# Recognizing RsfS with an antibody Fv

The ribosomal silencing factor RsfS from Eubacteriales presents a chemically mixed site. Aromatic and aliphatic side chains lie among acidic and basic ones, so a binder must cover greasy surface while leaving nearby charges with suitable partners. All structures and affinity changes described here were computed from modelled interfaces, and none was measured.

Target sequence: MELNDRQIVELACKTLAEKKAVDIKIIEVVGMTDITDYFIVCSGRSMPQVKALCENLEEKMEENGVFARRKEGAETGRWIVIDYLNVVVHIFHHETREFYQLDKLWNNGNNVVDYGE

Starting Fv: VH: EVQLVQSGPELKKPGASVKVSCKASGYLSRYTFINWVRQAPGQGLEWMGWILVGNHQPTYADDFKGRFVFSLDTSVSTAYLQISSLKAEDTAVYYCERVPPEPNWGQGTLVTVSS VL: DIQVTQSPSSLSASVGDRVTITCITSTDEDAIVNWYQQKPGKVPKLLISGPELNEPGVPSRFSGSGSGTDFTLTISSLQPEDVATYYCLQGGGQPATFGQGTKVEIK

Predicted structure:
């Protein structure tokens, strides 16, 4: 009954897209680090939307038996990290994403996919 | 909140080496990176670079390529700055900074290099 | 060579004055800046993320604005506790670069 990593990625991306997250990217980092297998990176248009994306994602994941090991940054809505073990979700305010360009740091040229929904 | 506690002040002679530590009070977040920033006495802030914690990958500003080395020991939640072949112009306060999501600054480490 | 130039280098103003600090980046691309405050004898702190997002606990008299290469930090009514040096940090590319700082004092 447990979701596999691909199913978790799909559930997270679908939920974020339904809630109007912007520029959702999936980054496969297997072999690049030992902290996780996938990053999901997306943006919200405002700090309240970033917080709402986090809340909605957590609710949907918990309905499917998936629980965060760790969450950082939720109180500000500037940059929230949600750790689902083999999948780590980054929800940014769009300006913070542009400042730090975290997805550029993990991009190896062949490991980034735009989520099309 | 997570605090960053840096090692104490250092007094060194030219040509020596120094290793500054920056310890997180909880765990060192592996999802982001740690900045290093220098401030010479009476001067402004200089961005030295950062280290990506998840894969230990450092990036250095041009002026800090060479004698400056960033590293991590995640088993003790600590970032390090090592400076080799110290020069008098390396005299400064060295800060570590944890960036968002939960930003904080270390208290700074004064390194004094004098003959 | 990336340059970030702040204006003015220093200023002295009365309590209650509106203070404006500018930060001009030398890049051809749209830059994003953060603003930092360093009070005398203290460590720096992040004041504003991106051009306009106040960090938690930052009074509403502080505001950031700007786009492209021109960015502004405004203190709408200067208070005694705002005596500090203010720095912009240009991001959005690597390496990042601090402006030289703007020292703000009370007359």

Numbering is sequential along each chain and follows no antibody scheme. Each design was made from, and compared with, the running best, initially the starting Fv.

## Heavy Y31→H, heavy P101→E, light I32→V

Heavy Y31, in CDR-H1, packed against target E72, V81, D83 and V88 and hydrogen-bonded to D83. Heavy P101 lay against target E72 and W79, and light I32 against target E98 and F99.

Predicted affinity decreased. The histidine and valine kept most of the old contacts, but heavy E101 lost the proline's packing and sat near target E72, where repulsion between carboxylates may have contributed.

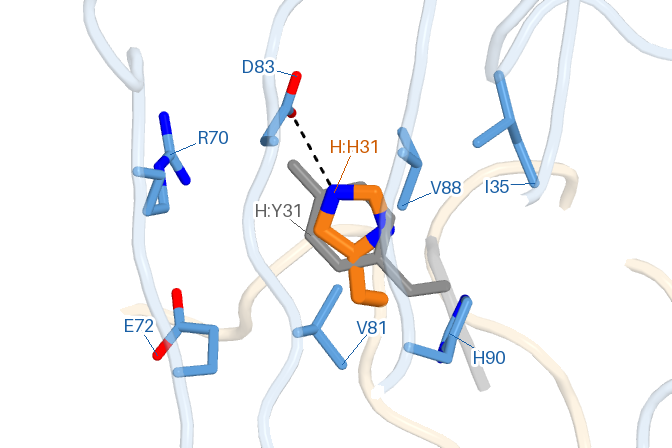
Heavy Y31→H near target V81, D83 and V88, with the old side chain gray, the new one orange and target residues blue. In every panel, a dashed line is a polar contact in that particular model; only those that persist from model to model count as bonds in the text.

## Heavy Y31→F, heavy P103→L

These edits removed the hydroxyl of heavy Y31, which bonded to target D83, and replaced a proline that only grazed target R78.

The pose shifted and predicted affinity fell. Heavy F31 reached target I35, T36 and F39, while the leucine stayed peripheral. Extra packing may not have repaid the lost hydrogen bond.

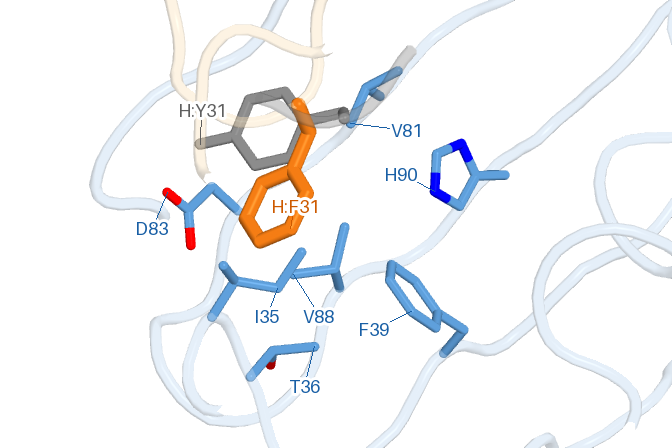
Heavy Y31→F among target I35, F39, V81 and D83.

## Heavy Y27→R, S29→G and Y31→V

Within CDR-H1, Y27 rested on target R70, S29 hydrogen-bonded to target E72, and Y31 covered the strand surface around target V81.

Again predicted affinity decreased, with a shifted pose. The arginine made a backbone hydrogen bond to target R70, but the glycine hardly engaged and the valine touched only target V81 and V88. The loop probably lost too much reach and polarity.

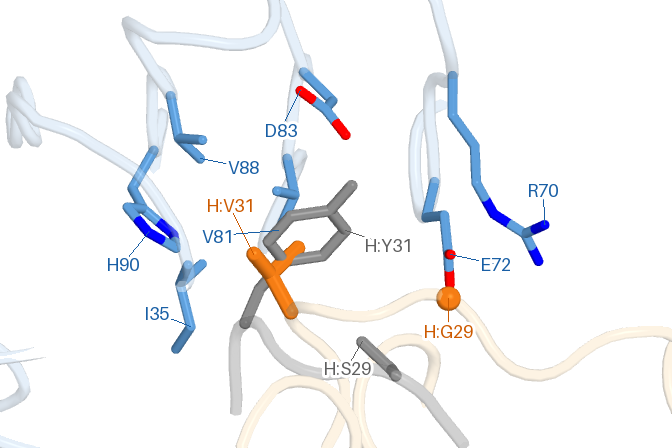
Heavy Y31→V and S29→G beside target R70, E72, V81 and V88.

## Heavy Q57→R, light E55→Q, light A96→Y

Neither heavy Q57 nor light A96 had a steady target contact. Light E55 formed a salt bridge with target R78.

Predicted affinity increased, and this design became the running best. Light Y96, in CDR-L3, packed against target F99 and Y100 and hydrogen-bonded to the Y100 backbone. Light Q55 held target R78 by a hydrogen bond, while heavy R57 found no stable partner. The added aromatic contact is the likeliest explanation, though it was not isolated.

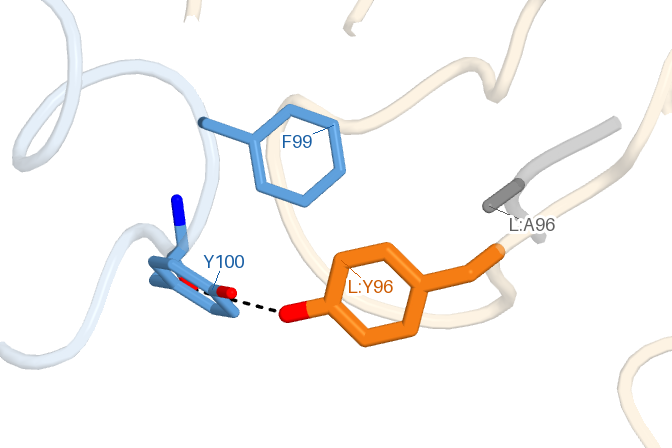
Light A96→Y against target F99 and Y100.

## Heavy L52→Q, light L89→I

Heavy L52, in CDR-H2, touched target I35 and W106; light L89 touched target F99.

Predicted affinity was essentially unchanged, so the running best stood. The glutamine hydrogen-bonded to target W106 and the isoleucine still met F99, suggesting an even exchange of interactions.

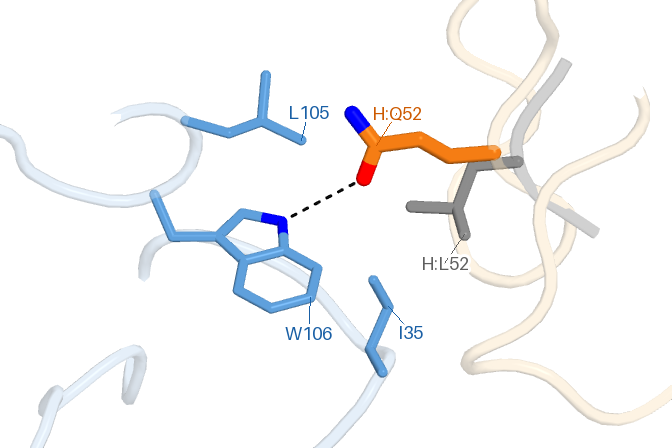
Heavy L52→Q near target I35, L105 and W106.

## Light L89→Y, G91→M and Y96→I

All three CDR-L3 positions faced target F99: L89 and Y96 packed against it, and G91 brushed it.

A large decrease in predicted affinity followed, and no reliable pose emerged. Crowding from two larger side chains, or loss of the light Y96 ring, could be responsible.

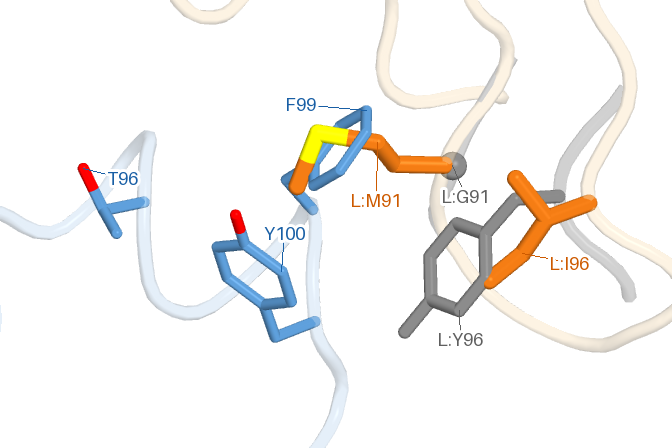
Light Y96→I and G91→M near target F99 and Y100, laid onto the earlier pose.

## Heavy F33→W, light G91→N

Heavy F33, in CDR-H1, contacted target L102 and L105. Light G91 offered target F99 no side chain.

The pair increased predicted affinity and was carried forward. In a shifted pose, heavy W33 spanned target W79, Y100, L102 and L105. Light N91 packed on target F99 and hydrogen-bonded to the backbone of E98 and F99, while heavy R30 gained a salt bridge with target D37. Both the broader ring and the small amide plausibly helped.

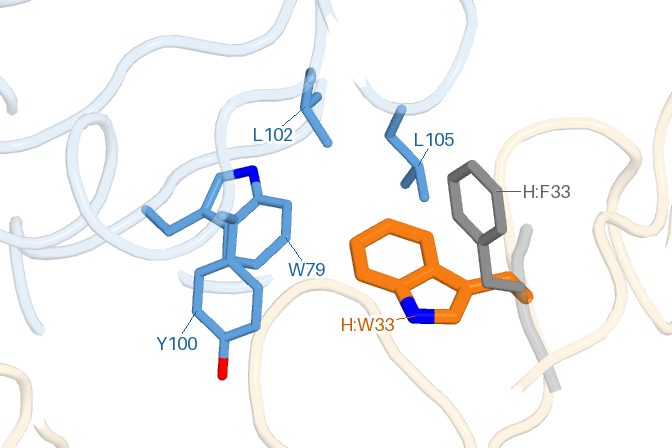
Heavy F33→W among target W79, Y100, L102 and L105, with the old binder laid onto the new pose.

## Heavy Y27→F, heavy L52→P, light N34→Q

Heavy Y27 now only skimmed target R70. Heavy L52 lay on target L105 and W106, and light N34 on target F99.

Predicted affinity dropped. Yet the phenylalanine packed on target R70, the proline kept the leucine's partners, and the glutamine added a hydrogen bond to target Y100. The contacts do not explain the loss.

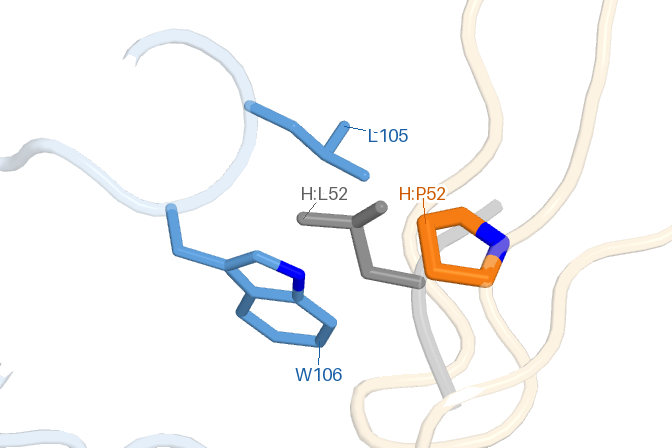
Heavy L52→P beside target L105 and W106.

## Heavy Y31→N, light Q94→M

Heavy Y31 covered target F39, V81, D83 and V88 and hydrogen-bonded to E72. Light Q94 was at the fringe, near target K104.

Predicted affinity decreased sharply. The asparagine retained only target V81, the methionine made no lasting contact, and heavy R30 left target D37. The short amide probably could not fill the tyrosine's space.

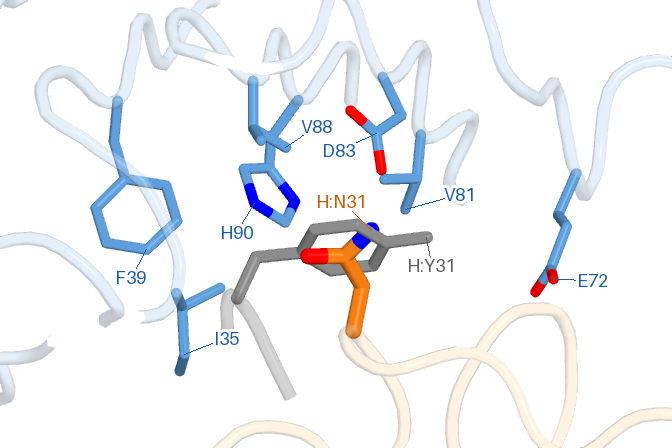
Heavy Y31→N facing target F39, E72, V81, D83 and V88.

## Light E52→S and N54→L

In CDR-L2, E52 made a backbone hydrogen bond to target E95 but also brought a like charge close to it. N54 made a backbone hydrogen bond to target R78.

Predicted affinity rose, giving a new running best. The serine kept the backbone bond and added another hydrogen bond to target E95, while the leucine had no steady contact. Replacing repulsion with a neutral donor probably drove the gain.

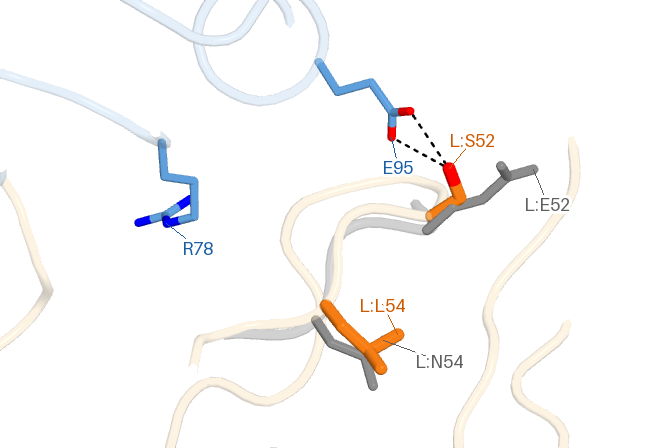
Light E52→S and N54→L near target E95 and R78.

## Heavy S29→Y and W33→F

Heavy S29 hydrogen-bonded to target R70, and heavy W33 bridged target W79, Y100, L102 and L105.

The result was a steep decrease in predicted affinity. The tyrosine kept the bond and added packing, but the phenylalanine reached only target Y100, and heavy R30 and Y31 lost polar contacts. The smaller ring likely left hydrophobic surface poorly covered.

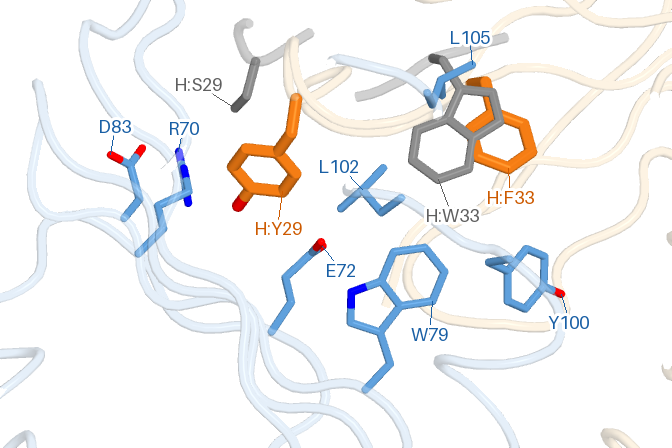
Heavy W33→F and S29→Y with target R70, E72, W79, Y100, L102 and L105.

## Heavy W33→Y, light G50→R

Heavy W33 occupied the hydrophobic patch around target Y100, while light G50 lay just within reach of target E95.

Predicted affinity fell greatly, leaving no dependable pose. Tyrosine may have covered the patch less well, or arginine may not have fitted where glycine sat.

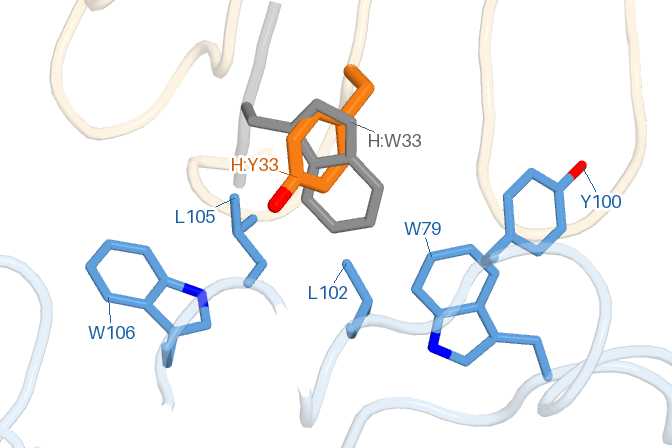
Heavy W33→Y near target W79, Y100, L102 and L105.

## Heavy P100→E, light L89→M

Heavy P100, in CDR-H3, packed against target W79 and V81, and light L89 against target F99.

Here predicted affinity decreased greatly. The glutamate formed a salt bridge with target R78 and a hydrogen bond to Y100, and the methionine kept F99, but heavy R30 lost its polar partners. Burying a charge and giving up proline's rigidity may have outweighed the new bonds.

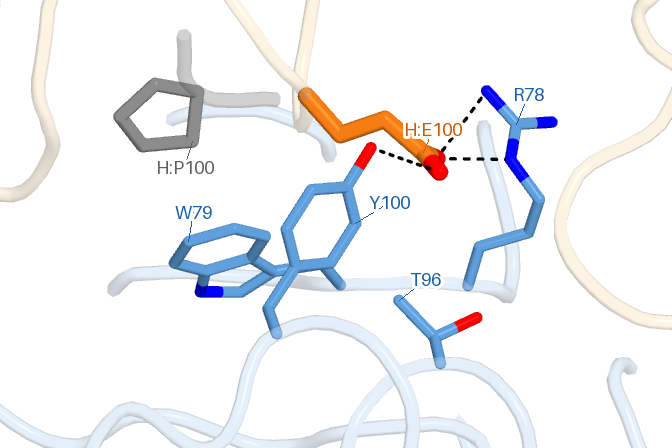
Heavy P100→E among target R78, W79 and Y100, with the old binder laid onto the new pose.

## Heavy R30→K and E102→S

Heavy R30 paired with target D37 and hydrogen-bonded to N86. Heavy E102 only grazed target T76 and R78.

Predicted affinity declined. The lysine merely packed on target I35, and the serine had no steady partner. Positive charge alone apparently did not replace the branched hydrogen bonding of arginine.

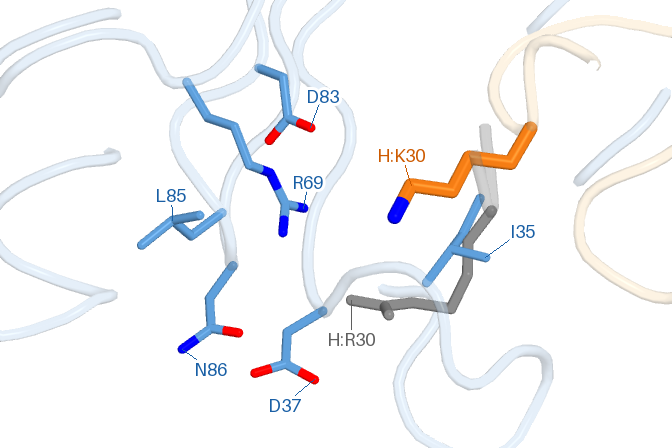
Heavy R30→K near target I35, D37 and N86.

## Heavy H56→G and E102→D

Heavy H56, in CDR-H2, rested on target M32, and heavy E102 remained marginal.

Predicted affinity held about level, and neither edit was kept. Both contacts weakened, suggesting that these rim positions contributed little.

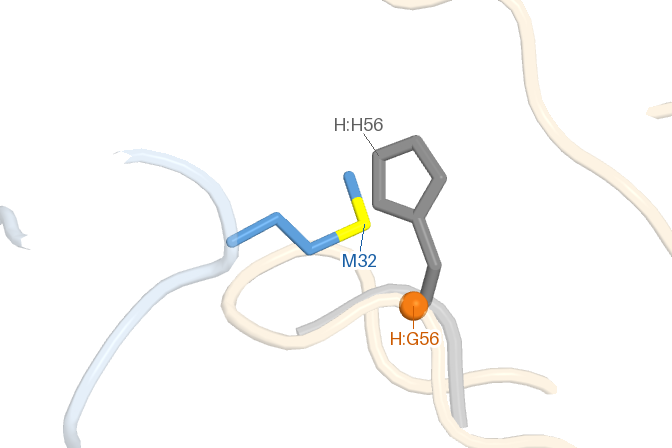
Heavy H56→G beside target M32.

## Heavy Y31→N, light N91→Q

Heavy Y31 covered the strands around target V81, and light N91 bonded to the backbone of target E98 and F99.

Predicted affinity decreased markedly, with no trustworthy pose. The loss resembled that of the earlier heavy N31 design, although the longer glutamine may also have misplaced its amide.

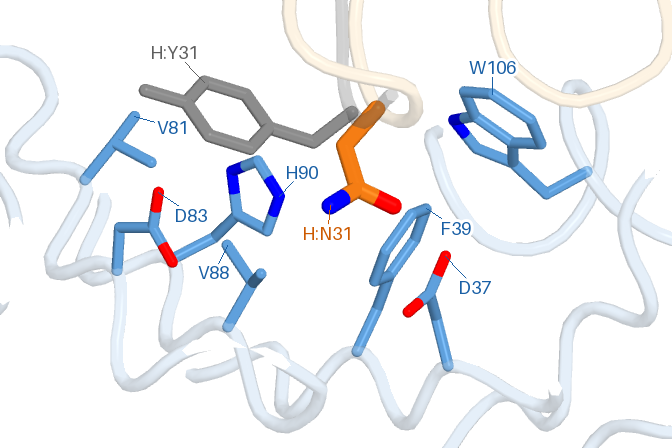
Heavy Y31→N near target F39, V81, D83 and V88, laid onto the earlier pose.

## The best design

The best design overall was the one that introduced light E52→S and N54→L. It also carried heavy F33→W and Q57→R and light E55→Q, G91→N and A96→Y. Its interface was confidently modelled, and its predicted affinity far exceeded that of the starting Fv.

Final Fv: VH: EVQLVQSGPELKKPGASVKVSCKASGYLSRYTWINWVRQAPGQGLEWMGWILVGNHRPTYADDFKGRFVFSLDTSVSTAYLQISSLKAEDTAVYYCERVPPEPNWGQGTLVTVSS VL: DIQVTQSPSSLSASVGDRVTITCITSTDEDAIVNWYQQKPGKVPKLLISGPSLLQPGVPSRFSGSGSGTDFTLTISSLQPEDVATYYCLQNGGQPYTFGQGTKVEIK

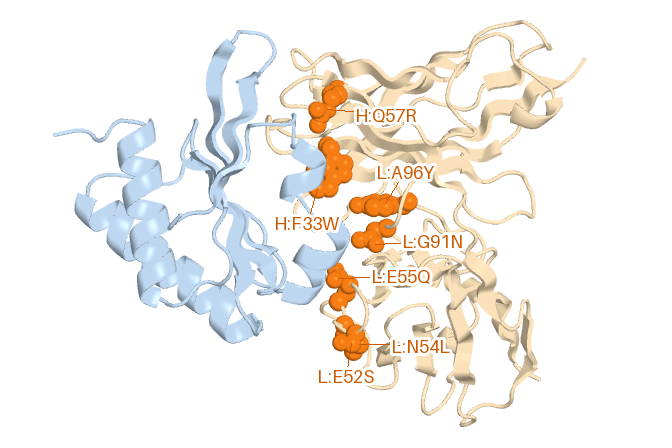
The final complex, with the target pale blue, the binder pale orange and side chains that differ from the start as orange spheres.

## What the target wants

The predictions favored broad aromatic coverage: tryptophan at heavy 33 across target W79, Y100, L102 and L105, tyrosine at heavy 31 over target F39, V81 and V88, and tyrosine at light 96 against target F99. Prolines at heavy 100 and 101 supplied compact packing on target W79.

Around this core they favored well-matched polar groups: arginine at heavy 30 for target D37, asparagine at light 91 for the target E98 and F99 backbone, and neutral serine at light 52 for target E95.

They disfavored smaller rings at heavy 33, every replacement tried at heavy 31, and carboxylates beside target E72 or E95 or against W79. Because edits always came in combination, these preferences remain inferences about individual positions.